# Changes to a minibinder against PncC

The target is nicotinamide-nucleotide amidohydrolase PncC from Pseudomonadota.

Target sequence: MDTLSPMPALSPTSPAALADLGTPDLVVALAALLQKKGWMLSTAESCTGGLIGAACTELAGSSVWFERGFITYSNAAKTELLGVDAAVIAAHGAVSEPVARAMATGAIAHSPPSRVALAVTGVAGPTGGTAEKPVGTVWFGWSVDGDVRTERRRFDGDRATVRAATVRHALQTLVELLGR

Starting binder sequence: PAPGMTEEERKQRLIDVLTPIFGDEADRIIEQFGEVAKAYAENPSPELEARLRELVEQYVELQELFPRSIQAVNQ

Computed backbone of the complex, before any changes:
């Protein structure tokens, strides 16, 4: 390495570094990062219906880092499984920042071994969109060692495309956060 | 993966992501060890000795994890 004036090294988990990786490769990177830290992951899925957990558990040996998945497809499930306040759902809708945040923190609270959680709630379509939350709208929540972040994205494409993009983005962002 | 990417290109890009993750962590552990070893040399204590042992254990665990992660690339 030339040490004359280090450019800030491109993080190995920056968006540019991860751009060419598909979901299975992102899971390999995620597994390496979680195992390096000795941390477990729990997921809270609505619109993806369990696809994130399926992607994680496709990698052999995932039980050493994947703790559990919550499939909170209905609003009642969000409250009953994750403790999301029903009044928050009523006030903001299930596809919203406060609900995504509450799903992520709820996954941590209801999975004591987990230091990391991710949550997704969105409108996969083809129906169910509104002017304010059109089809393809997804809110994300990530809780990493007590630091909670949320993000809104809008994905183009049909239901399968929106769900796949949601899975990929949830995992890629988690890899980015863990690699900091 | 990107359209048109060969299996070898895919594996290499994943290795390129993994290698600095483990290299950066190894460097961090070595730096911490040096700092604690210097403090221990100046003022030995059981607490500093335990910290040195902990850092050695972390390094050994990291050295075992990297080959397992590379094995996963091939699956």
């Amino acid at each position: 390495m030339d040490t004359l004036s280090p450019m800030p090294a491109l993080s190995p988990t920056s968006p540019a570094a991860l751009a060419d990786l598909g979901t299975p490769d992102l899971v390999v990177a995620l597994a390496a990062l979680l195992q390096k830290k000795g941390w477990m992951l729990s997921t809270a899925e609505s619109c993806t219906g369990g696809l994130i957990g399926a992607a994680c558990t496709e990698l052999a040996g995932s039980s050493v880092w994947f703790e559990r998945g919550f499939i909170t497809y209905s609003n009642a499930a969000k409250t009953e499984l994750l403790g999301v306040d029903a009044a928050v759902i009523a006030a903001h809708g299930a596809v919203s920042e406060p609900v995504a945040r509450a799903m992520a923190t709820g996954a941590i609270a209801h999975s004591p071994p987990s230091r990391v959680a991710l949550a997704v709630t969105g409108v996969a379509g083809p129906t169910g969109g509104t002017a304010e939350k059109p089809v393809g709208t997804v809110w994300f929540g990530w809780s990493v060692d007590g630091d909670v972040r949320t993000e809104r994205r809008r994905f183009d494409g049909d239901r399968a495309t929106v769900r796949a993009a949601t899975v990929r983005h949830a995992l890629q962002t988690l890899v980015e956060l863990l690699g900091r | 993966p990107a359209p048109g990417m060969t299996e070898e290109e895919r594996k290499q890009r994943l290795i390129d992501v993994l290698t600095p993750i483990f290299g950066d962590e190894a460097d961090r552990i070595i730096e911490q060890f040096g700092e604690v070893a210097k403090a221990y040399a100046e003022n030995p204590s059981p607490e500093l000795e335990a910290r040195l042992r902990e850092l050695v254990e972390q390094y050994v665990e990291l050295q075992e994890l990297f080959p397992r992660s590379i094995q996963a690339v091939n699956q």

All structures and binding outcomes here are computed predictions, not experimental measurements.

## Round 1: L62E

L62E ranks far worse than the starting design and is dropped. Binder L62, in helix 2, only grazes target K36. A glutamate could in principle pair with that lysine, but the variant cannot be placed reliably on the target. This position may tolerate charge poorly.

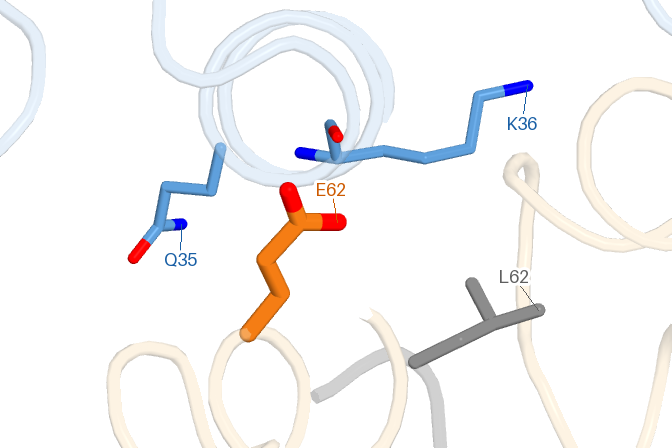
L62E laid onto the earlier design's pose, with the old side chain gray, the new one orange, and target Q35 and K36 blue. Dashes in these pictures mark polar contacts in a single prediction; a bond that most other predictions lack is treated as absent in the text.

## Round 2: A72I

A72I is predicted to be neutral, so the starting design stays. In helix 2, binder A72 just reaches target V28 and L59, and the larger isoleucine rests against both. The fuller hydrophobic contact brings no evident advantage.

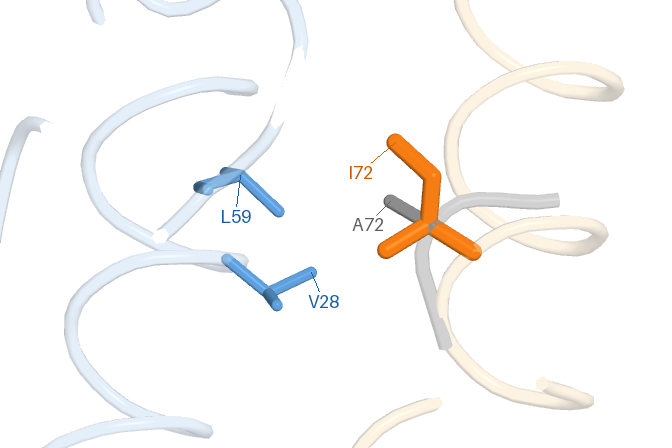
A72I with target V28 and L59.

## Round 3: V73L

V73L is expected to hurt and is not kept. Binder V73, also in helix 2, brushes target V28, while the leucine variant has an uncertain binding position. The longer side chain may fit less well, but no dependable new contacts show why.

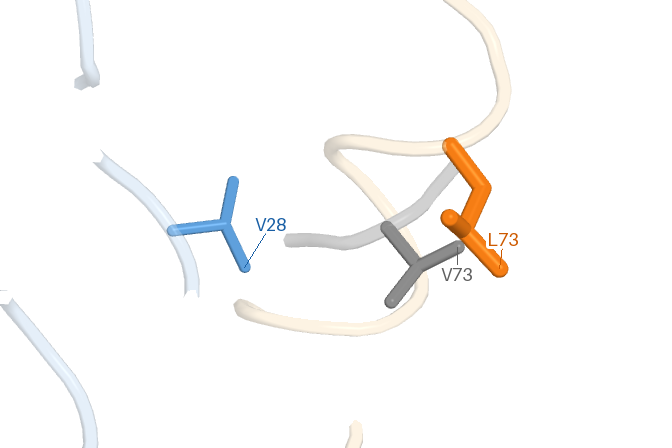
V73L beside target V28.

## Round 4: L62K

Against the starting design, L62K ranks far worse and is discarded. The leucine's light contact with target K36 again gives way to an unreliable complex. Repulsion between lysines would not explain L62E, so the likelier inference is that a charge of either sign suits this site poorly.

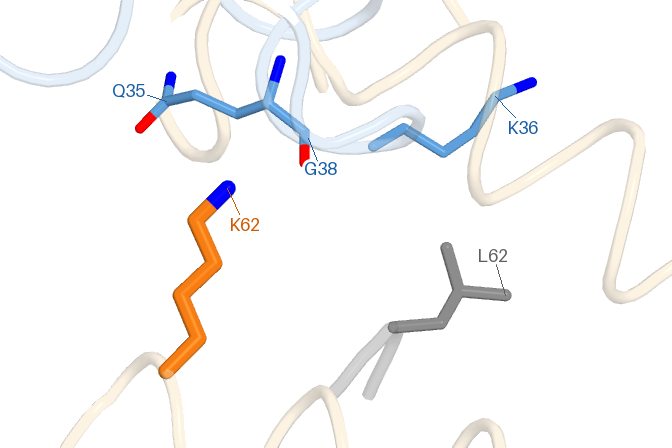
L62K laid onto the earlier design's pose, with target Q35, K36 and G38.

## Round 5: A2P

A2P is predicted to be beneficial and gives the best design so far. Binder A2, in the N-terminal loop, makes only glancing contact with target D20, whereas proline settles against it. The ring adds surface and restricts the backbone, which may steady the loop on the target.

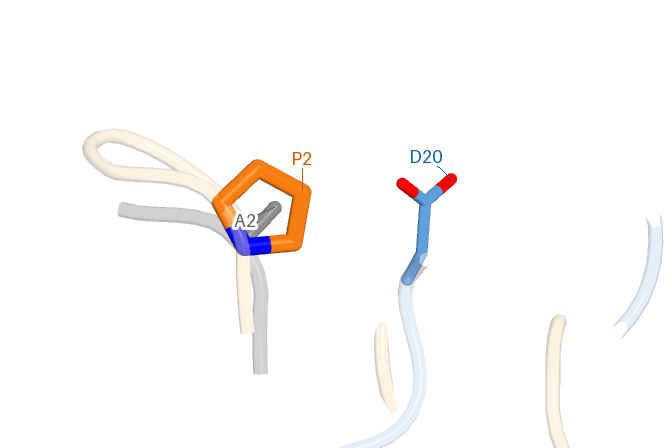
A2P next to target D20.

## Round 6: E25D

Added to the A2P design, E25D is predicted to be strongly deleterious and is set aside. Binder E25, in helix 1, lies against target K36, but the aspartate variant finds no trustworthy placement. Aspartate keeps the charge and is one methylene shorter, so reach may matter in this particular sequence, though the contacts cannot confirm it.

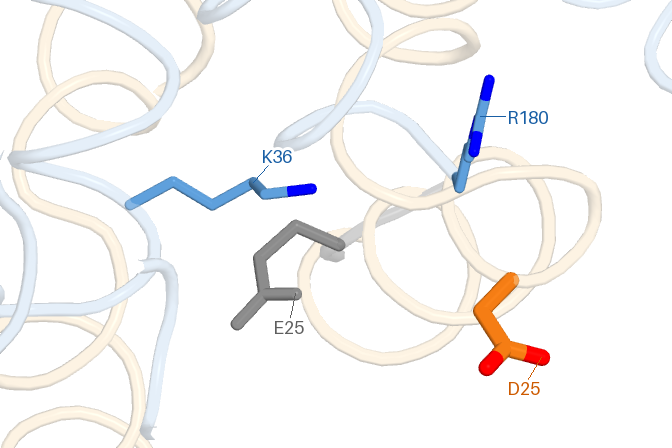
E25D laid onto the earlier design's pose, with target K36 and R180.

## Round 7: D27A

D27A ranks worse than the best design so far, and the aspartate stays. Binder D27, in helix 1, has no consistent partner on the target, yet alanine leaves the modelled complex uncertain. The contacts do not explain this. A polar side chain here may serve the binder's own structure.

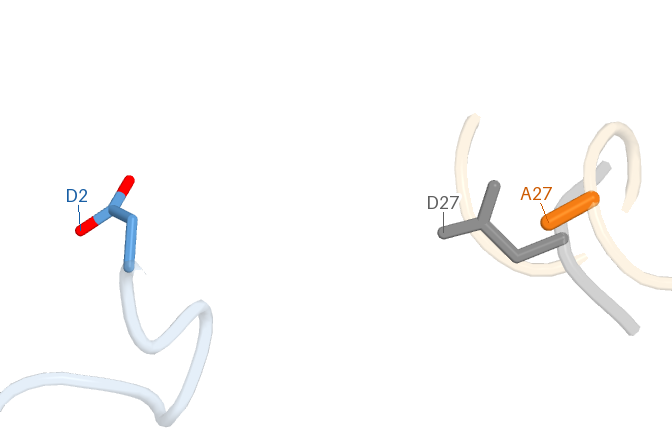
D27A with target D2.

## Round 8: P67A

P67A is expected to help and is carried forward with A2P. Neither proline nor alanine at this helix 2 position keeps contact with the target, so any benefit is probably indirect. Proline lacks the backbone NH used in helical hydrogen bonds, and alanine may allow a more regular helix near binder L65, which meets target Q35 and K36.

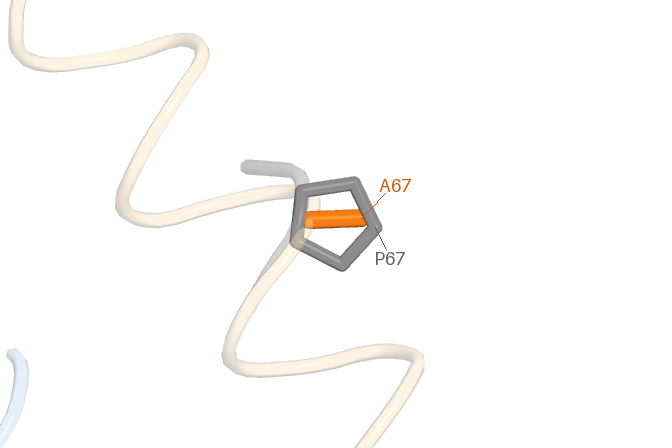
P67A, with no target residue near enough to draw.

## Round 9: E25R

E25R ranks far worse than A2P+P67A and is dropped. Binder E25 lies against target K36 and, in this design, forms a salt bridge with it. Arginine holds no lasting target contact, and binder M5 also loses its contact with target D20. A positive charge facing the lysine is a plausible cause.

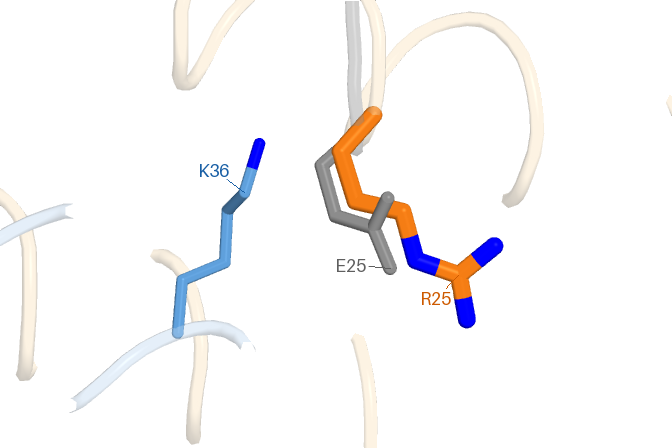
E25R near target K36.

## Round 10: R10K

R10K is expected to hurt badly, so the arginine is retained. Binder R10, in helix 1, sits against target D25 and forms a salt bridge. Lysine only skims target L21 and D25, and binder P2 loses its contact with target D20. Positive charge alone seems insufficient, and the bridge may need arginine's reach and broad guanidinium group.

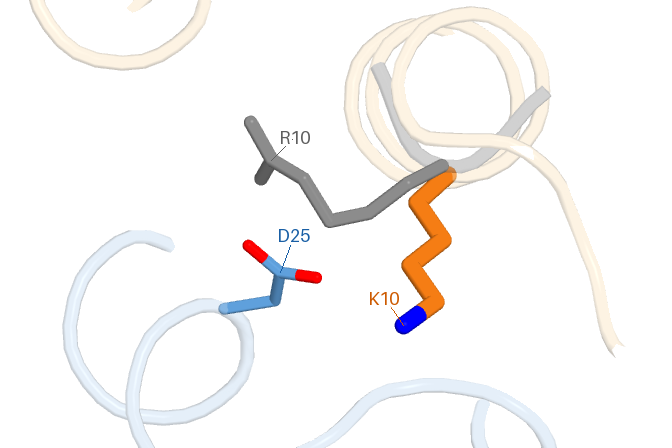
R10K with target D25.

## Round 11: E25Q

The prediction for E25Q is neutral, and the change is not adopted. Glutamine stays against target K36 and replaces the glutamate's salt bridge with a hydrogen bond. Set beside E25R, this suggests that an oxygen able to accept a hydrogen bond from the lysine can suffice without a full negative charge.

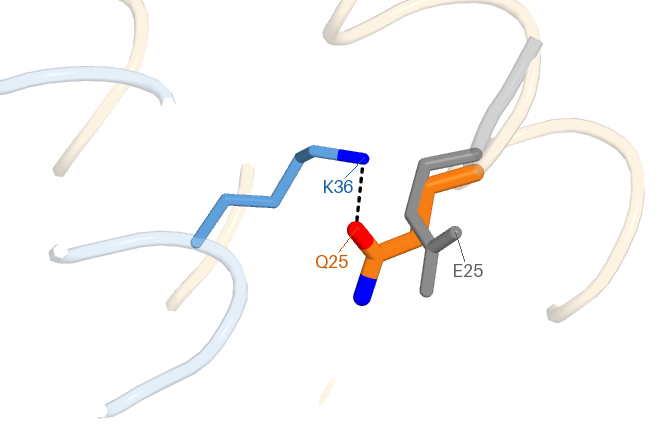
E25Q beside target K36.

## Round 12: P20G

P20G ranks better, making A2P+P20G+P67A the best design so far. Binder P20, in helix 1, rests on target P12. Glycine gives up most of that contact, but binder L18 gains a hydrophobic contact with target V28. Glycine is itself a poor helix former, so the benefit may come from removing the rigid ring and letting helix 1 settle differently.

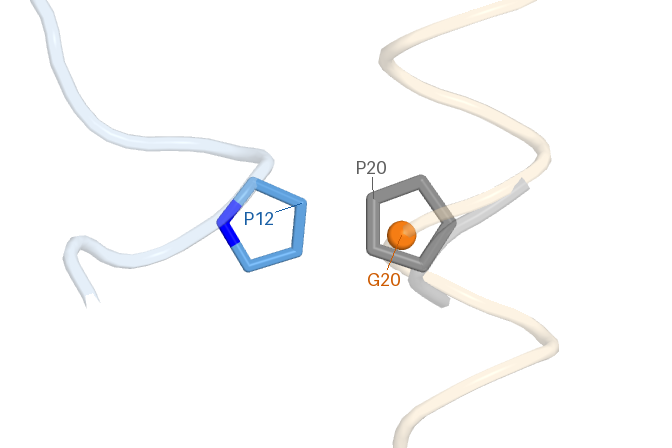
P20G next to target P12.

## Round 13: D27N

D27N is expected to make little difference and is left out. Neither side chain engages the target consistently, although binder I21 picks up a contact with target P12. Asparagine keeps aspartate's size and polarity, which may be why it is tolerated where alanine, in an earlier design, is not.

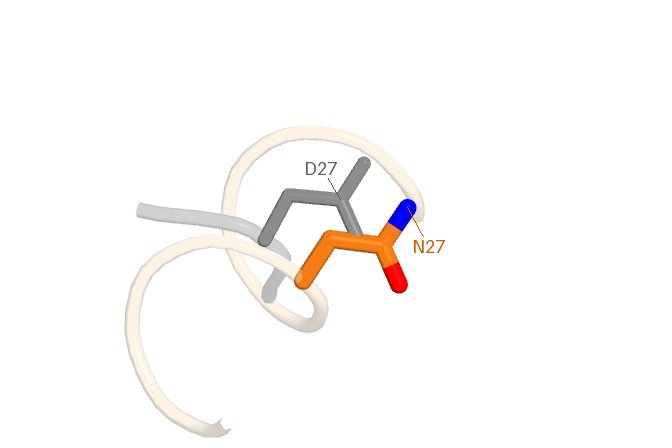
D27N, with no target residue close enough to show.

## Round 14: M5E

With M5E the design ranks about the same, and methionine stays. Binder M5, in the N-terminal loop, lies against target D20, while glutamate has no stable contact, perhaps because both are acidic. Binder L14 also loses contact with target L21, and binder V17 with target L18. Why these losses cost so little is unclear.

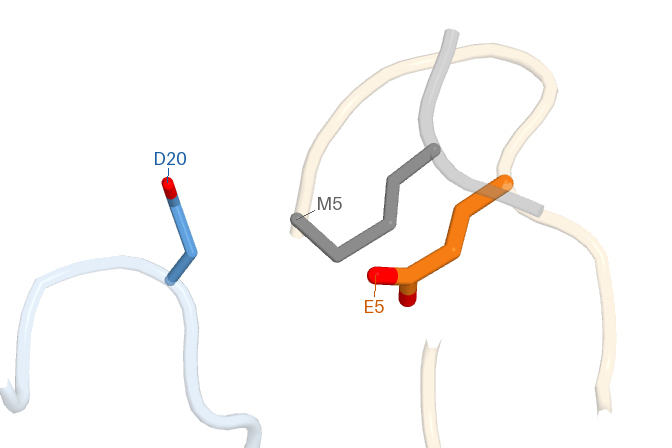
M5E near target D20.

## Round 15: L62V

L62V is predicted to be neutral and is not carried forward. Binder L62 now sits against target K36. Valine loses that contact, and the salt bridge from binder E25 to target K36 goes too. Given the large penalties for glutamate and lysine, nonpolar character may matter more here than direct contact, though those rounds use an earlier design.

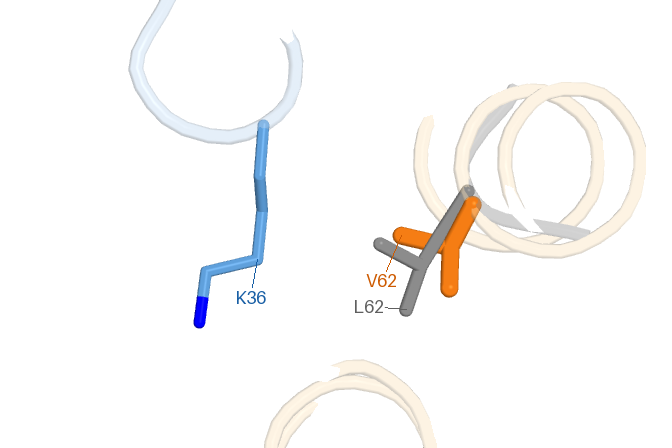
L62V with target K36.

## Round 16: E25D

Added to A2P+P20G+P67A, E25D ranks better and is kept. Aspartate preserves both the close contact and the salt bridge with target K36, and binder I21 gains a backbone hydrogen bond to that lysine.

The same change ranks far worse in round 6, and the two variants differ only by P20G+P67A. Removing those prolines may let the binder sit where a shorter acid can hold the lysine, but no variant shows which removal is responsible, or whether both are.

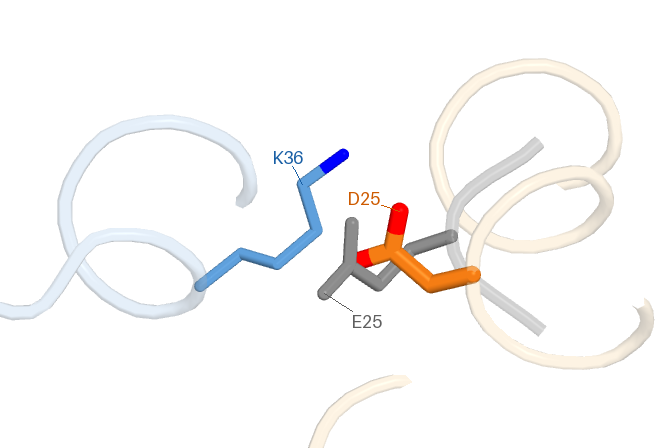
E25D beside target K36.

## The final design

The best design overall carries A2P+P20G+E25D+P67A. It ranks far better than the start, and its interface is predicted with confidence.

Final binder sequence: PPPGMTEEERKQRLIDVLTGIFGDDADRIIEQFGEVAKAYAENPSPELEARLRELVEQYVELQELFARSIQAVNQ

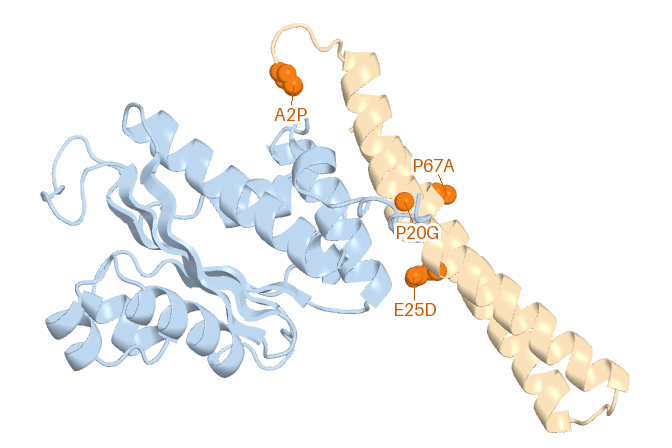
The whole final complex, with the target pale blue, the binder pale orange, and the side chains that differ from the start as orange spheres.

## What this target wants from a binder

The predictions favor a hydrophobic face on helix 1 with polar partners at either end. Binder L14, V17, L18, I21 and F22 together cover target L18, L21, V28, A32 and L33. These binder positions are never varied, so their role is inferred from contacts alone.

At one end, binder R10 and R13 form salt bridges with target D25 and D20 respectively, and arginine is strongly favored over lysine at position 10. Binder P2 adds a contact with target D20 and is preferred to alanine, while binder M5 appears less important.

At the other end, target K36 is surrounded by binder I21, F22, D25, L62 and L65. The predictions favor an acid or an amide at binder position 25 and strongly disfavor arginine. Aspartate ranks best there, but only in the design lacking both helical prolines, so a rejected change can merit another look once the binder has changed elsewhere.

Within the binder, the predictions also favor leucine or valine over a charge at 62, a small polar residue over alanine at 27, and valine over leucine at 73. Extra bulk at 72 brings no predicted gain, whereas replacing the helical prolines at 20 and 67 does, even though neither replacement makes a substantial target contact itself.